# Side-chain changes in a minibinder against an Ig-like domain-containing protein

A leucine on a target helix, flanked by lysine and arginine, offered a hydrophobic resting place amid positive charge. The target was an Ig-like domain-containing protein from Bacteroidota, and its partner a helical minibinder of 72 residues. All structures and binding outcomes described here were computed, and none was measured experimentally.

Target sequence: MHTLPDTPAAAAFRRTISSPLKLRLFMLRSLPMAYLAGLRLREITPERAVITVPFKYLTQNPFRSIYFACLSMAAEMASGMLAMMHIQGQGRVSMLVVGLEAEFTKKAVGLIAFTSEDGPRIAQTIADSRASGEGRTVVCTSTGVDQAGDVVATFRITWSFRAK

Starting binder: SLREAVEKGLKKAINKGDIEAIGGAGVIIPDEDILNQIRAYLENLEDPEKREDLLEFFDAYFGGKLFEFFKN

This is the structural model for those sequences.
């Protein structure tokens, strides 16, 4: 078992984005497509994050389900929130998505919840980058589940971190 | 004009206490007039804990500019 320290900087970040108002303002300024799509944070801890994406006019595809780009955005945000949290208070760390793979296994209707549990792996990758002076990558998995409890999509998102 | 629409929206948002819309006006047009109106609204919030929290948040959100326009 790899226990993550919950640093004051990471905790402060979690408190900020756990405010629906502050998170919506963050999205409005920095991720306006996520704002318009109605992405919400359901849960964040040092280990995991859950991002929801609703079915609505702005997220629809021609087949009355959620457009895959909107699913991708939510899946990426789940691991991205963990990444942003774990770079807090770490000096200068750049982060970038360098790969994305997806499998779609059920029509995505209604509210879809994407979960990433890669907090420890992200934290370790940042530490490895700092120790080596090189960029390091990690493949993070975000799993989308519908209201019936069925997996509708699985994303593998490769994050690159470089600690300075 | 965009500025007229933003100013009209800001006045409505202030009247309703719609903090999200107030912040949005500053994202669209972050100039001295708009940011001063936002600062004035936040400084007049009755709850001192909420007031301090939101002033701190919005100052960071606007890159430290919420108070900059009172300096010459």
């Amino acid at each position: 078992m790899h226990t993550l320290p919950d640093t004051p900087a990471a905790a402060a970040f979690r408190r900020t984005i756990s405010s629906p108002l502050k998170l919506r303002l963050f999205m409005l300024r920095s991720l306006p497509m996520a704002y318009l799509a109605g992405l919400r944070l359901r849960e964040i801890t040092p280990e995991r994050a859950v991002i929801t994406v609703p079915f609505k006019y702005l997220t629809q595809n021609p087949f009355r389900s959620i457009y895959f780009a909107c699913l991708s955005m939510a899946a990426e945000m789940a691991s991205g929130m963990l990444a942003m949290m774990h770079i807090q208070g770490q000096g200068r760390v750049s982060m970038l998505v360098v790969g994305l793979e997806a499998e779609f296994t059920k029509k995505a209707v209604g509210l879809i919840a994407f979960t990433s549990e890669d907090g420890p792996r992200i934290a370790q990758t940042i530490a490895d980058s700092r120790a080596s002076g090189e960029g390091r990558t990690v493949v993070c998995t975000s799993t989308g589940v519908d209201q019936a409890g069925d997996v509708v999509a699985t994303f593998r998102i490769t994050w690159s971190f470089r600690a300075k | 004009s965009l500025r007229e629409a933003v100013e009209k929206g800001l006045k409505k948002a202030i009247n309703k206490g719609d903090i999200e819309a107030i912040g949005g006006a500053g994202v669209i047009i972050p100039d001295e007039d708009i940011l001063n109106q936002i600062r004035a609204y936040l400084e007049n919030l009755e709850d001192p804990e909420k007031r301090e929290d939101l002033l701190e948040f919005f100052d960071a959100y606007f890159g430290g500019k919420l108070f900059e326009f009172f300096k010459n």

That leucine, target L25, lay against binder F57, F58 and Y61. Nearby, binder E20 and D53 formed salt bridges with target R24 and K22, respectively. Each round was compared with the reference, the best design up to that point.

## Round 1: G24V+F57I+Y61Q

Bearing G24V+F57I+Y61Q, the binder was predicted to bind far less strongly. Binder G24 had grazed target L25 and L28, F57 had covered K22 and L25, and Y61 had hydrogen-bonded to the L25 backbone. No reliable pose emerged, plausibly because aromatic cover for L25 was removed.

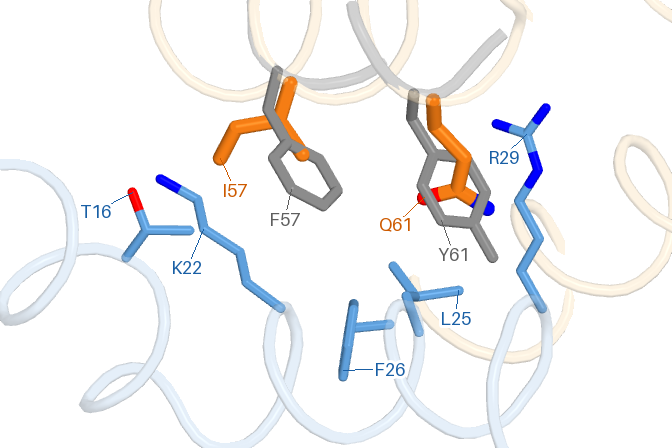
Y61Q and F57I, overlaid on the earlier pose, with old side chains gray, new ones orange, and target T16, K22, L25, F26 and R29 blue. Throughout, dashed lines are the polar contacts of just the one model drawn; the text goes by what most predictions agree on, which may be fewer bonds.

## Round 2: E20R+F58G+Y61R

Our model suggested that E20R+F58G+Y61R severely hindered recognition of the target. The binder could not be placed with confidence. Its new arginines probably faced repulsion from target R24 and R29, while glycine offered nothing to replace the ring against L25.

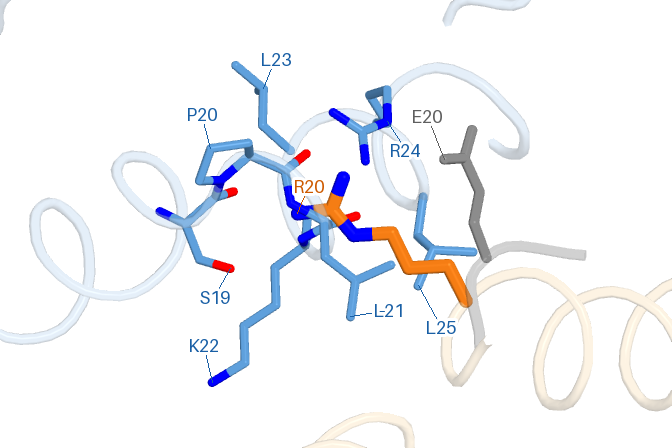
E20R, overlaid on the earlier pose, near target L21, R24 and L25.

## Round 3: K71F

With K71F, predicted affinity for the target worsened sharply. Binder K71, in the terminal loop, had made no lasting target contact, and the variant had no dependable pose. The contacts did not explain this loss.

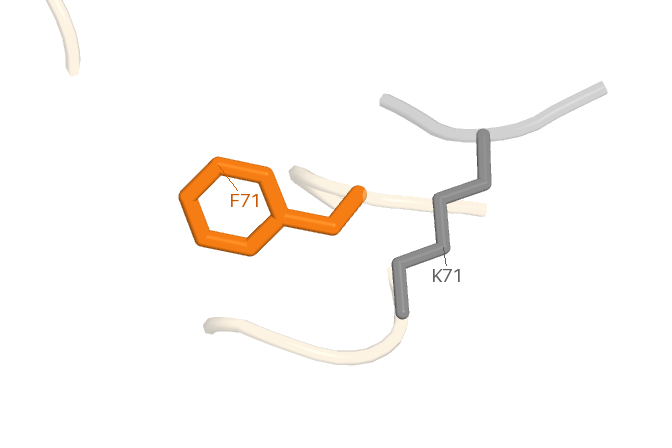
K71F, overlaid on the earlier pose, with no target residue close enough to draw.

## Round 4: G23F+G24V+K71F

With G23F+G24V+K71F, the modelled association improved greatly, and this variant became the reference. Where glycines in binder helix 2 had only skimmed the target, F23 now rested on L25 and V24 on L28. Binder F71 brushed target M84. The pose shifted, bringing binder L66 and F70 onto target F26 and taking binder F58 off L25.

Filling the space beside the leucines probably helped, although neither helix 2 change was tested alone. The effect of F71 apparently depended on its company.

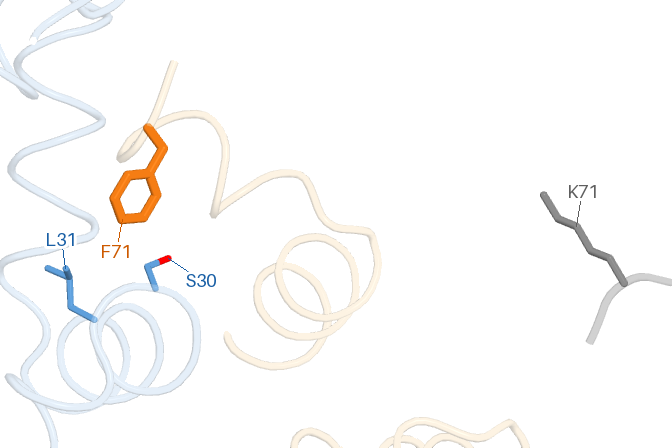
K71F near target S30 and L31, with the old binder overlaid on the new pose.

## Round 5: E20L+F62Y+F67S

With E20L+F62Y+F67S, the binder was expected to grip the target less well. Binder L20 touched target L21 and L25 but lacked glutamate's salt bridge to R24 and hydrogen bond to Y35, a likely cost. Binder position 62 still only grazed target R29, and S67 gave up the contact with S30.

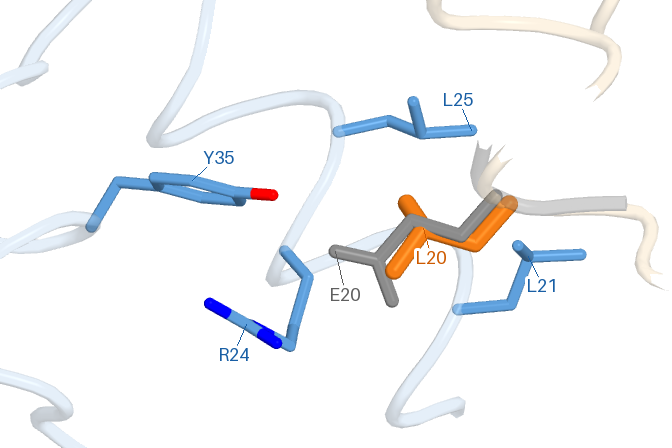
E20L beside target L21, R24, L25 and Y35.

## Round 6: E20V+L54I+F57W

Bearing E20V+L54I+F57W, the binder was predicted to bind much more weakly. Binder V20 lay against target R24, L25 and Y35 without the former polar bonds. In binder helix 4, W57 kept target K22 but exchanged L25 for T16, while position 54 stayed marginal. Lost charge pairing and lost leucine cover could both have contributed.

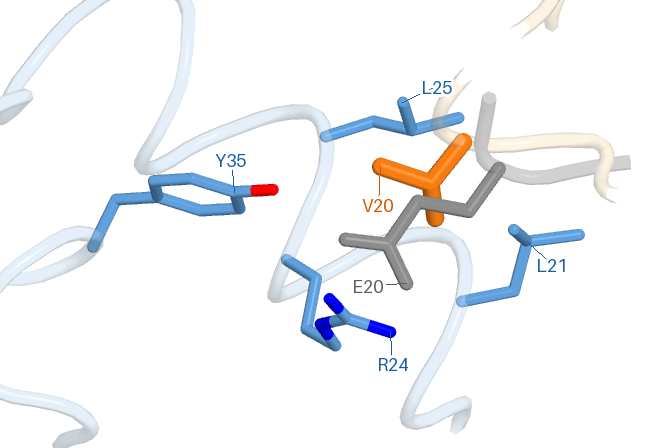
E20V beside target L21, R24, L25 and Y35.

## Round 7: V27E+D53E+Y61N

Our model suggested that V27E+D53E+Y61N strongly impaired recognition, and it gave no trustworthy pose. Binder V27 had rested on target L28, an unfavorable neighbor for a carboxylate. Lengthening binder D53 may have disturbed its salt bridge to target K22, and asparagine was probably too small to replace Y61 against L25 and R29.

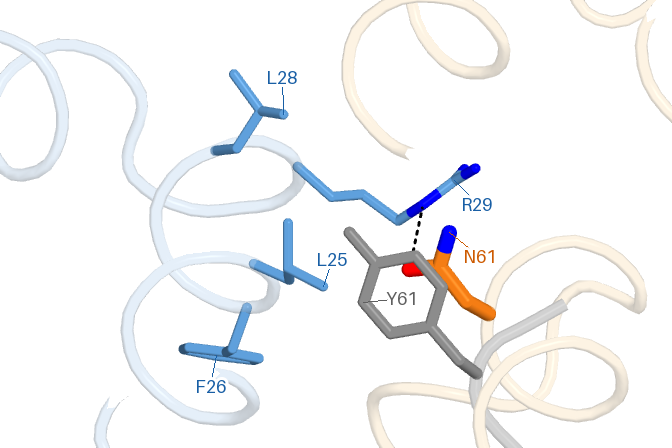
Y61N beside target L25, F26, L28 and R29.

## Round 8: L42F+Y61F+F67P

After L42F+Y61F+F67P, computed affinity fell steeply. Binder F61 kept its packing but lacked the hydroxyl for bonding to the target L25 backbone. Binder P67 left target S30 and grazed Q88 in a shifted pose, possibly because proline distorted helix 5. Binder position 42 remained outside the interface.

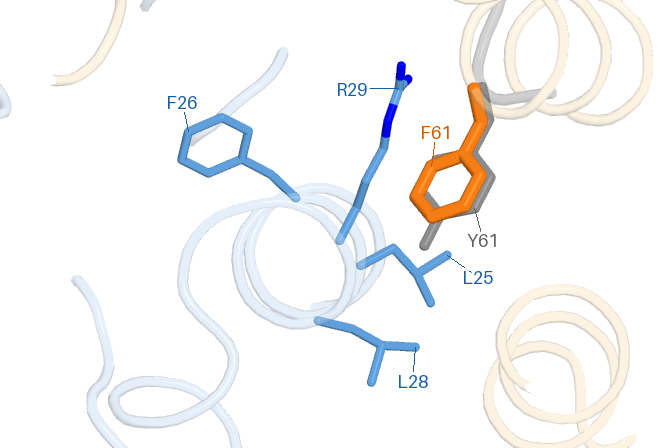
Y61F beside target L25, F26, L28 and R29.

## Round 9: Y61F+F67D+F69Y

With Y61F+F67D+F69Y, the modelled association seemed to hold, and the reference was retained. Binder F61 again lost the bond to target L25, and D67 traded S30 for a faint touch on F26. Binder position 69, previously skimming target F13 and Q88, now met T16 and hydrogen-bonded to K22. Binder F70, F71 and N72 also gained contacts, so gains and losses may have cancelled.

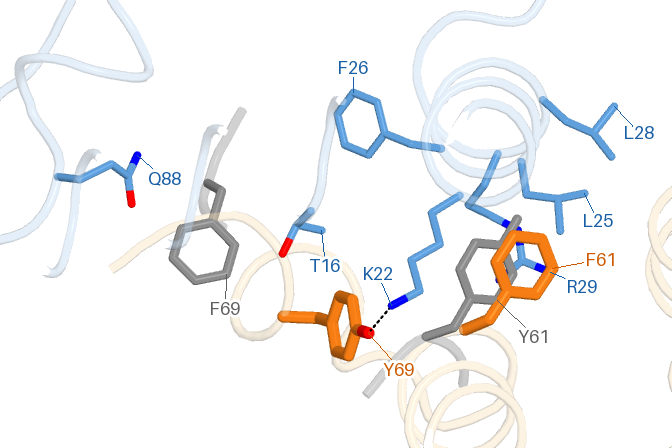
Y61F and F69Y among target T16, K22, L25, R29 and Q88.

## Round 10: E20S+D53L+N72I

With E20S+D53L+N72I, the predicted grip was far worse, and no pose was convincing. The binder lost the carboxylates that had paired with target R24 and K22. That seemed the likeliest cause, although replacing binder N72, which had lain against target I87, could also have mattered.

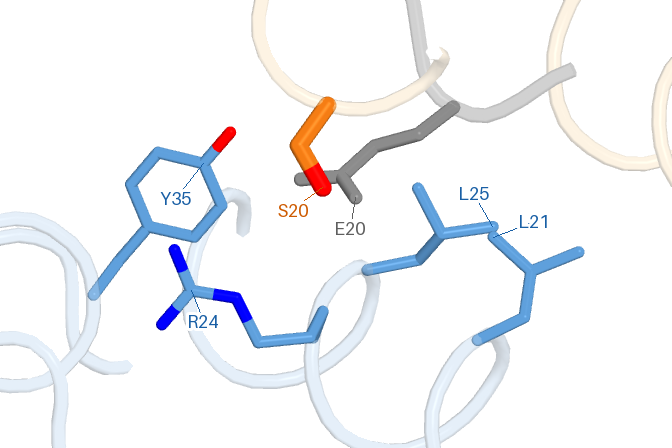
E20S beside target L21, R24, L25 and Y35.

## Round 11: F67D

Bearing F67D alone, the binder was predicted to bind about as strongly as before, and the change was not kept. Binder F67 had leaned on target S30, whereas aspartate found no stable partner. That contact appeared dispensable, which pointed toward the other changes as the cause of the loss in round 5.

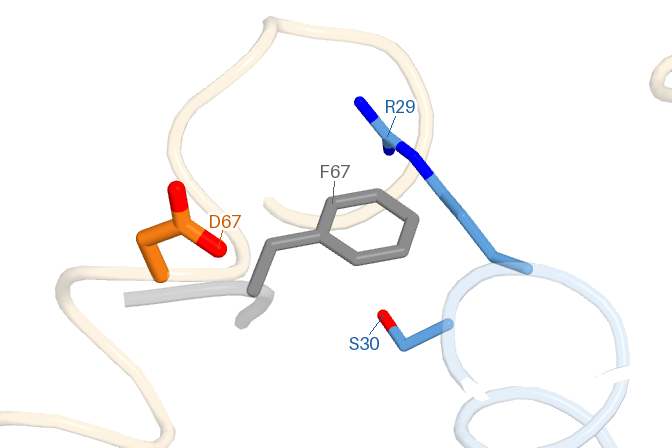
F67D near target R29 and S30.

## Round 12: V24W+L54W+F67Q

Our model suggested that V24W+L54W+F67Q hindered recognition. Binder W24 kept target L28 and added a hydrogen bond to Y35, and W54 spread across L21, K22 and L25. However, binder I19 and E20 lost their packing against target L21, and Q67 left S30. The bulky indoles may have gained their contacts by displacing better-fitting ones.

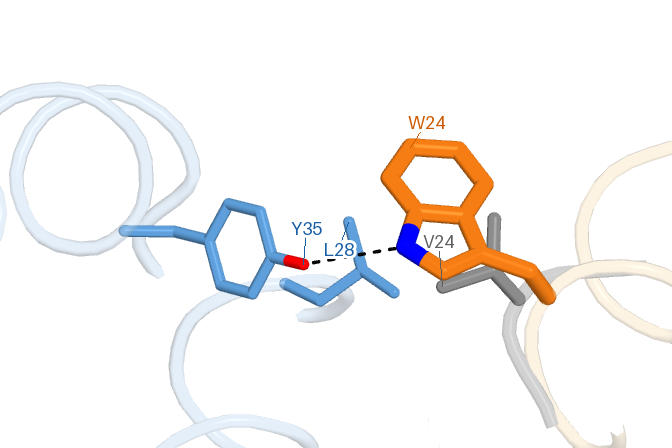
V24W beside target L28 and Y35.

## Round 13: F69Y

With F69Y alone, predicted affinity improved, and the variant became the reference. In binder helix 5, phenylalanine had scarcely reached target F13 and Q88. Tyrosine instead settled against T16 and K22 and hydrogen-bonded to the lysine. Binder F70 gained contact with target K22, and binder F71 with target F13.

The added hydroxyl probably anchored this end of the binder. Since F67D alone was neutral, the result also suggested that Y61F had offset this benefit in round 9.

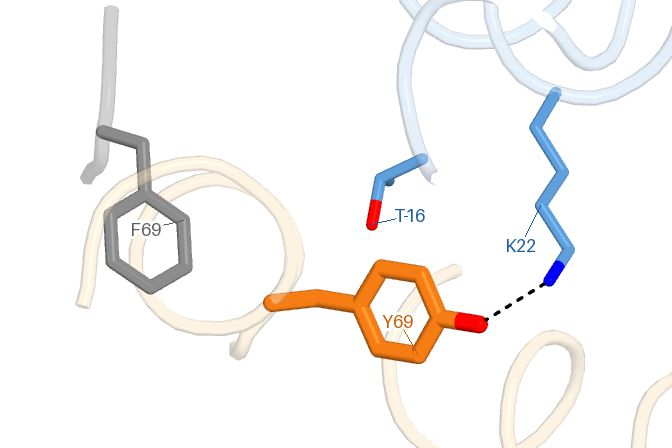
F69Y beside target T16 and K22, with the old binder overlaid on the new pose.

## Round 14: F57V+F62P+N72T

With F57V+F62P+N72T, the modelled association deteriorated badly, leaving no reliable pose. Valine probably could not span target K22 and L25 as binder F57 had, and proline may have disrupted helix 4 beside Y61. Binder F62 and N72 had themselves touched the target only lightly.

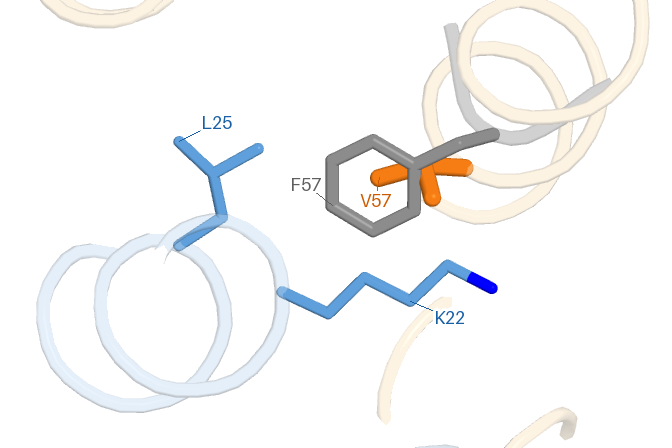
F57V beside target K22 and L25.

## Round 15: Y61F+L66Y+Y69F

With Y61F+L66Y+Y69F, the binder was expected to grip far less well. Removing the hydroxyls at binder positions 61 and 69 cost the hydrogen bonds to target L25 and K22. Binder Y66 bonded to target S30 but left F26, and binder F70 withdrew from I17 and K22. The new bond apparently could not repay these losses.

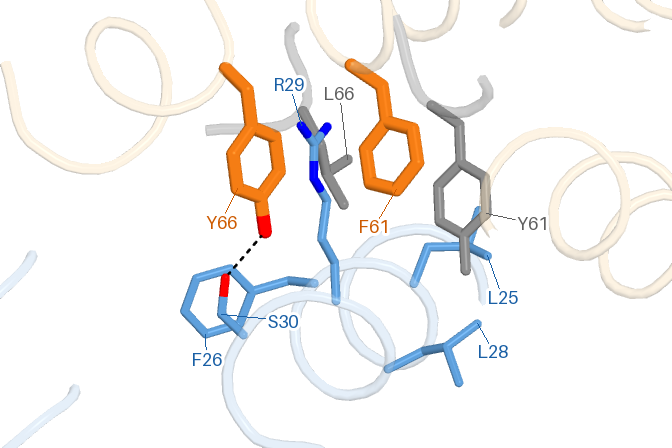
Y61F and L66Y beside target L25, F26, R29 and S30.

## Round 16: F70Y

Bearing F70Y, the binder was predicted to bind less strongly. Binder F70 had nestled among target T16, I17, K22 and F26. Tyrosine added a hydrogen bond to the K22 backbone but lost I17, and binder E20 no longer packed against target Y35. A hydroxyl seemed to fit poorly in this largely nonpolar niche, although it had helped one position earlier.

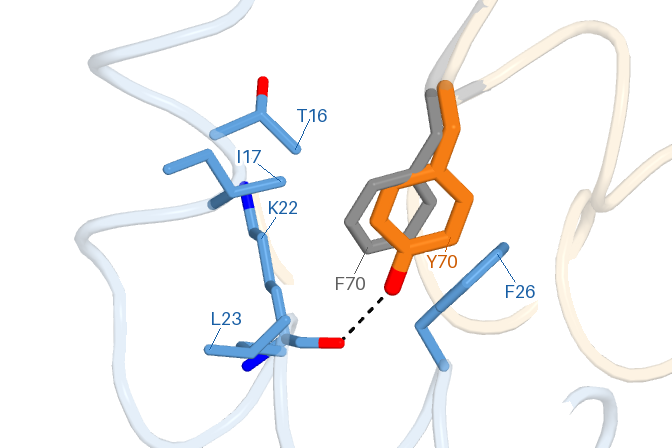
F70Y among target T16, I17, K22, L23 and F26.

## Round 17: E20W+F57R+F71N

Our model suggested that E20W+F57R+F71N greatly weakened recognition, with no credible pose. The binder lost its acidic partner for target R24, gained a positive charge where F57 had met K22, and lost the ring that had covered F13, F26 and M84. Any of these could have contributed.

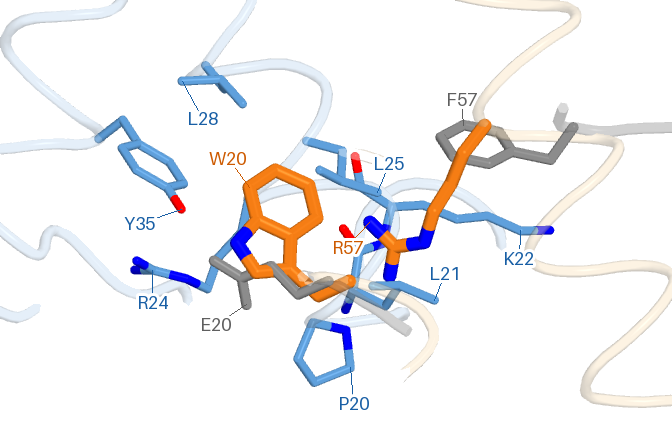
E20W and F57R, overlaid on the earlier pose, near target L21, K22, R24, L25 and Y35.

## What the target wanted from a binder

The best design was that of round 13, carrying G23F+G24V+F69Y+K71F. It ranked far above the start, with a confidently predicted interface.

Final binder: SLREAVEKGLKKAINKGDIEAIFVAGVIIPDEDILNQIRAYLENLEDPEKREDLLEFFDAYFGGKLFEYFFN

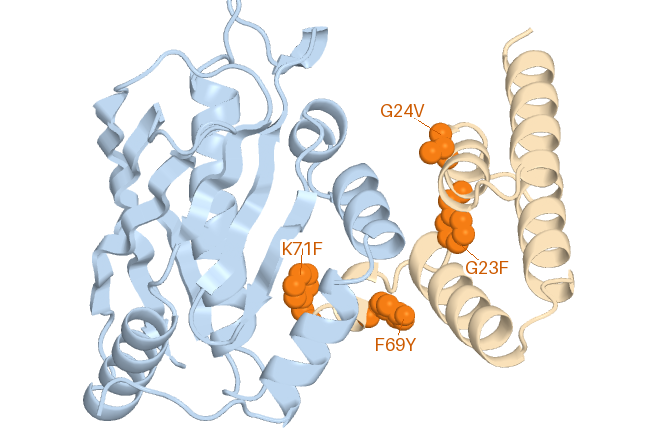
The final complex, with the target pale blue, the binder pale orange and side chains that differ from the start as orange spheres.

The predictions favored hydrophobic cover for the target's leucines: binder I19 on L21, F23 and F57 on L25, and V27 on L28, with valine also at position 24. Acidic binder E20 and D53 complemented target R24 and K22. Tyrosine suited binder positions 61 and 69, where a hydroxyl could reach the target L25 backbone or K22. Nonpolar binder L66, F70 and F71 surrounded target F26, although F71 succeeded only alongside the helix 2 changes. Binder position 67 tolerated aspartate.

The predictions disfavored a hydroxyl at binder position 70. They also went against variants that removed the acids, put arginine near the target's basic residues, shrank the rings at 57 or 61, introduced helical prolines or added tryptophans to the interface, though these lessons rested on combined changes and were less certain.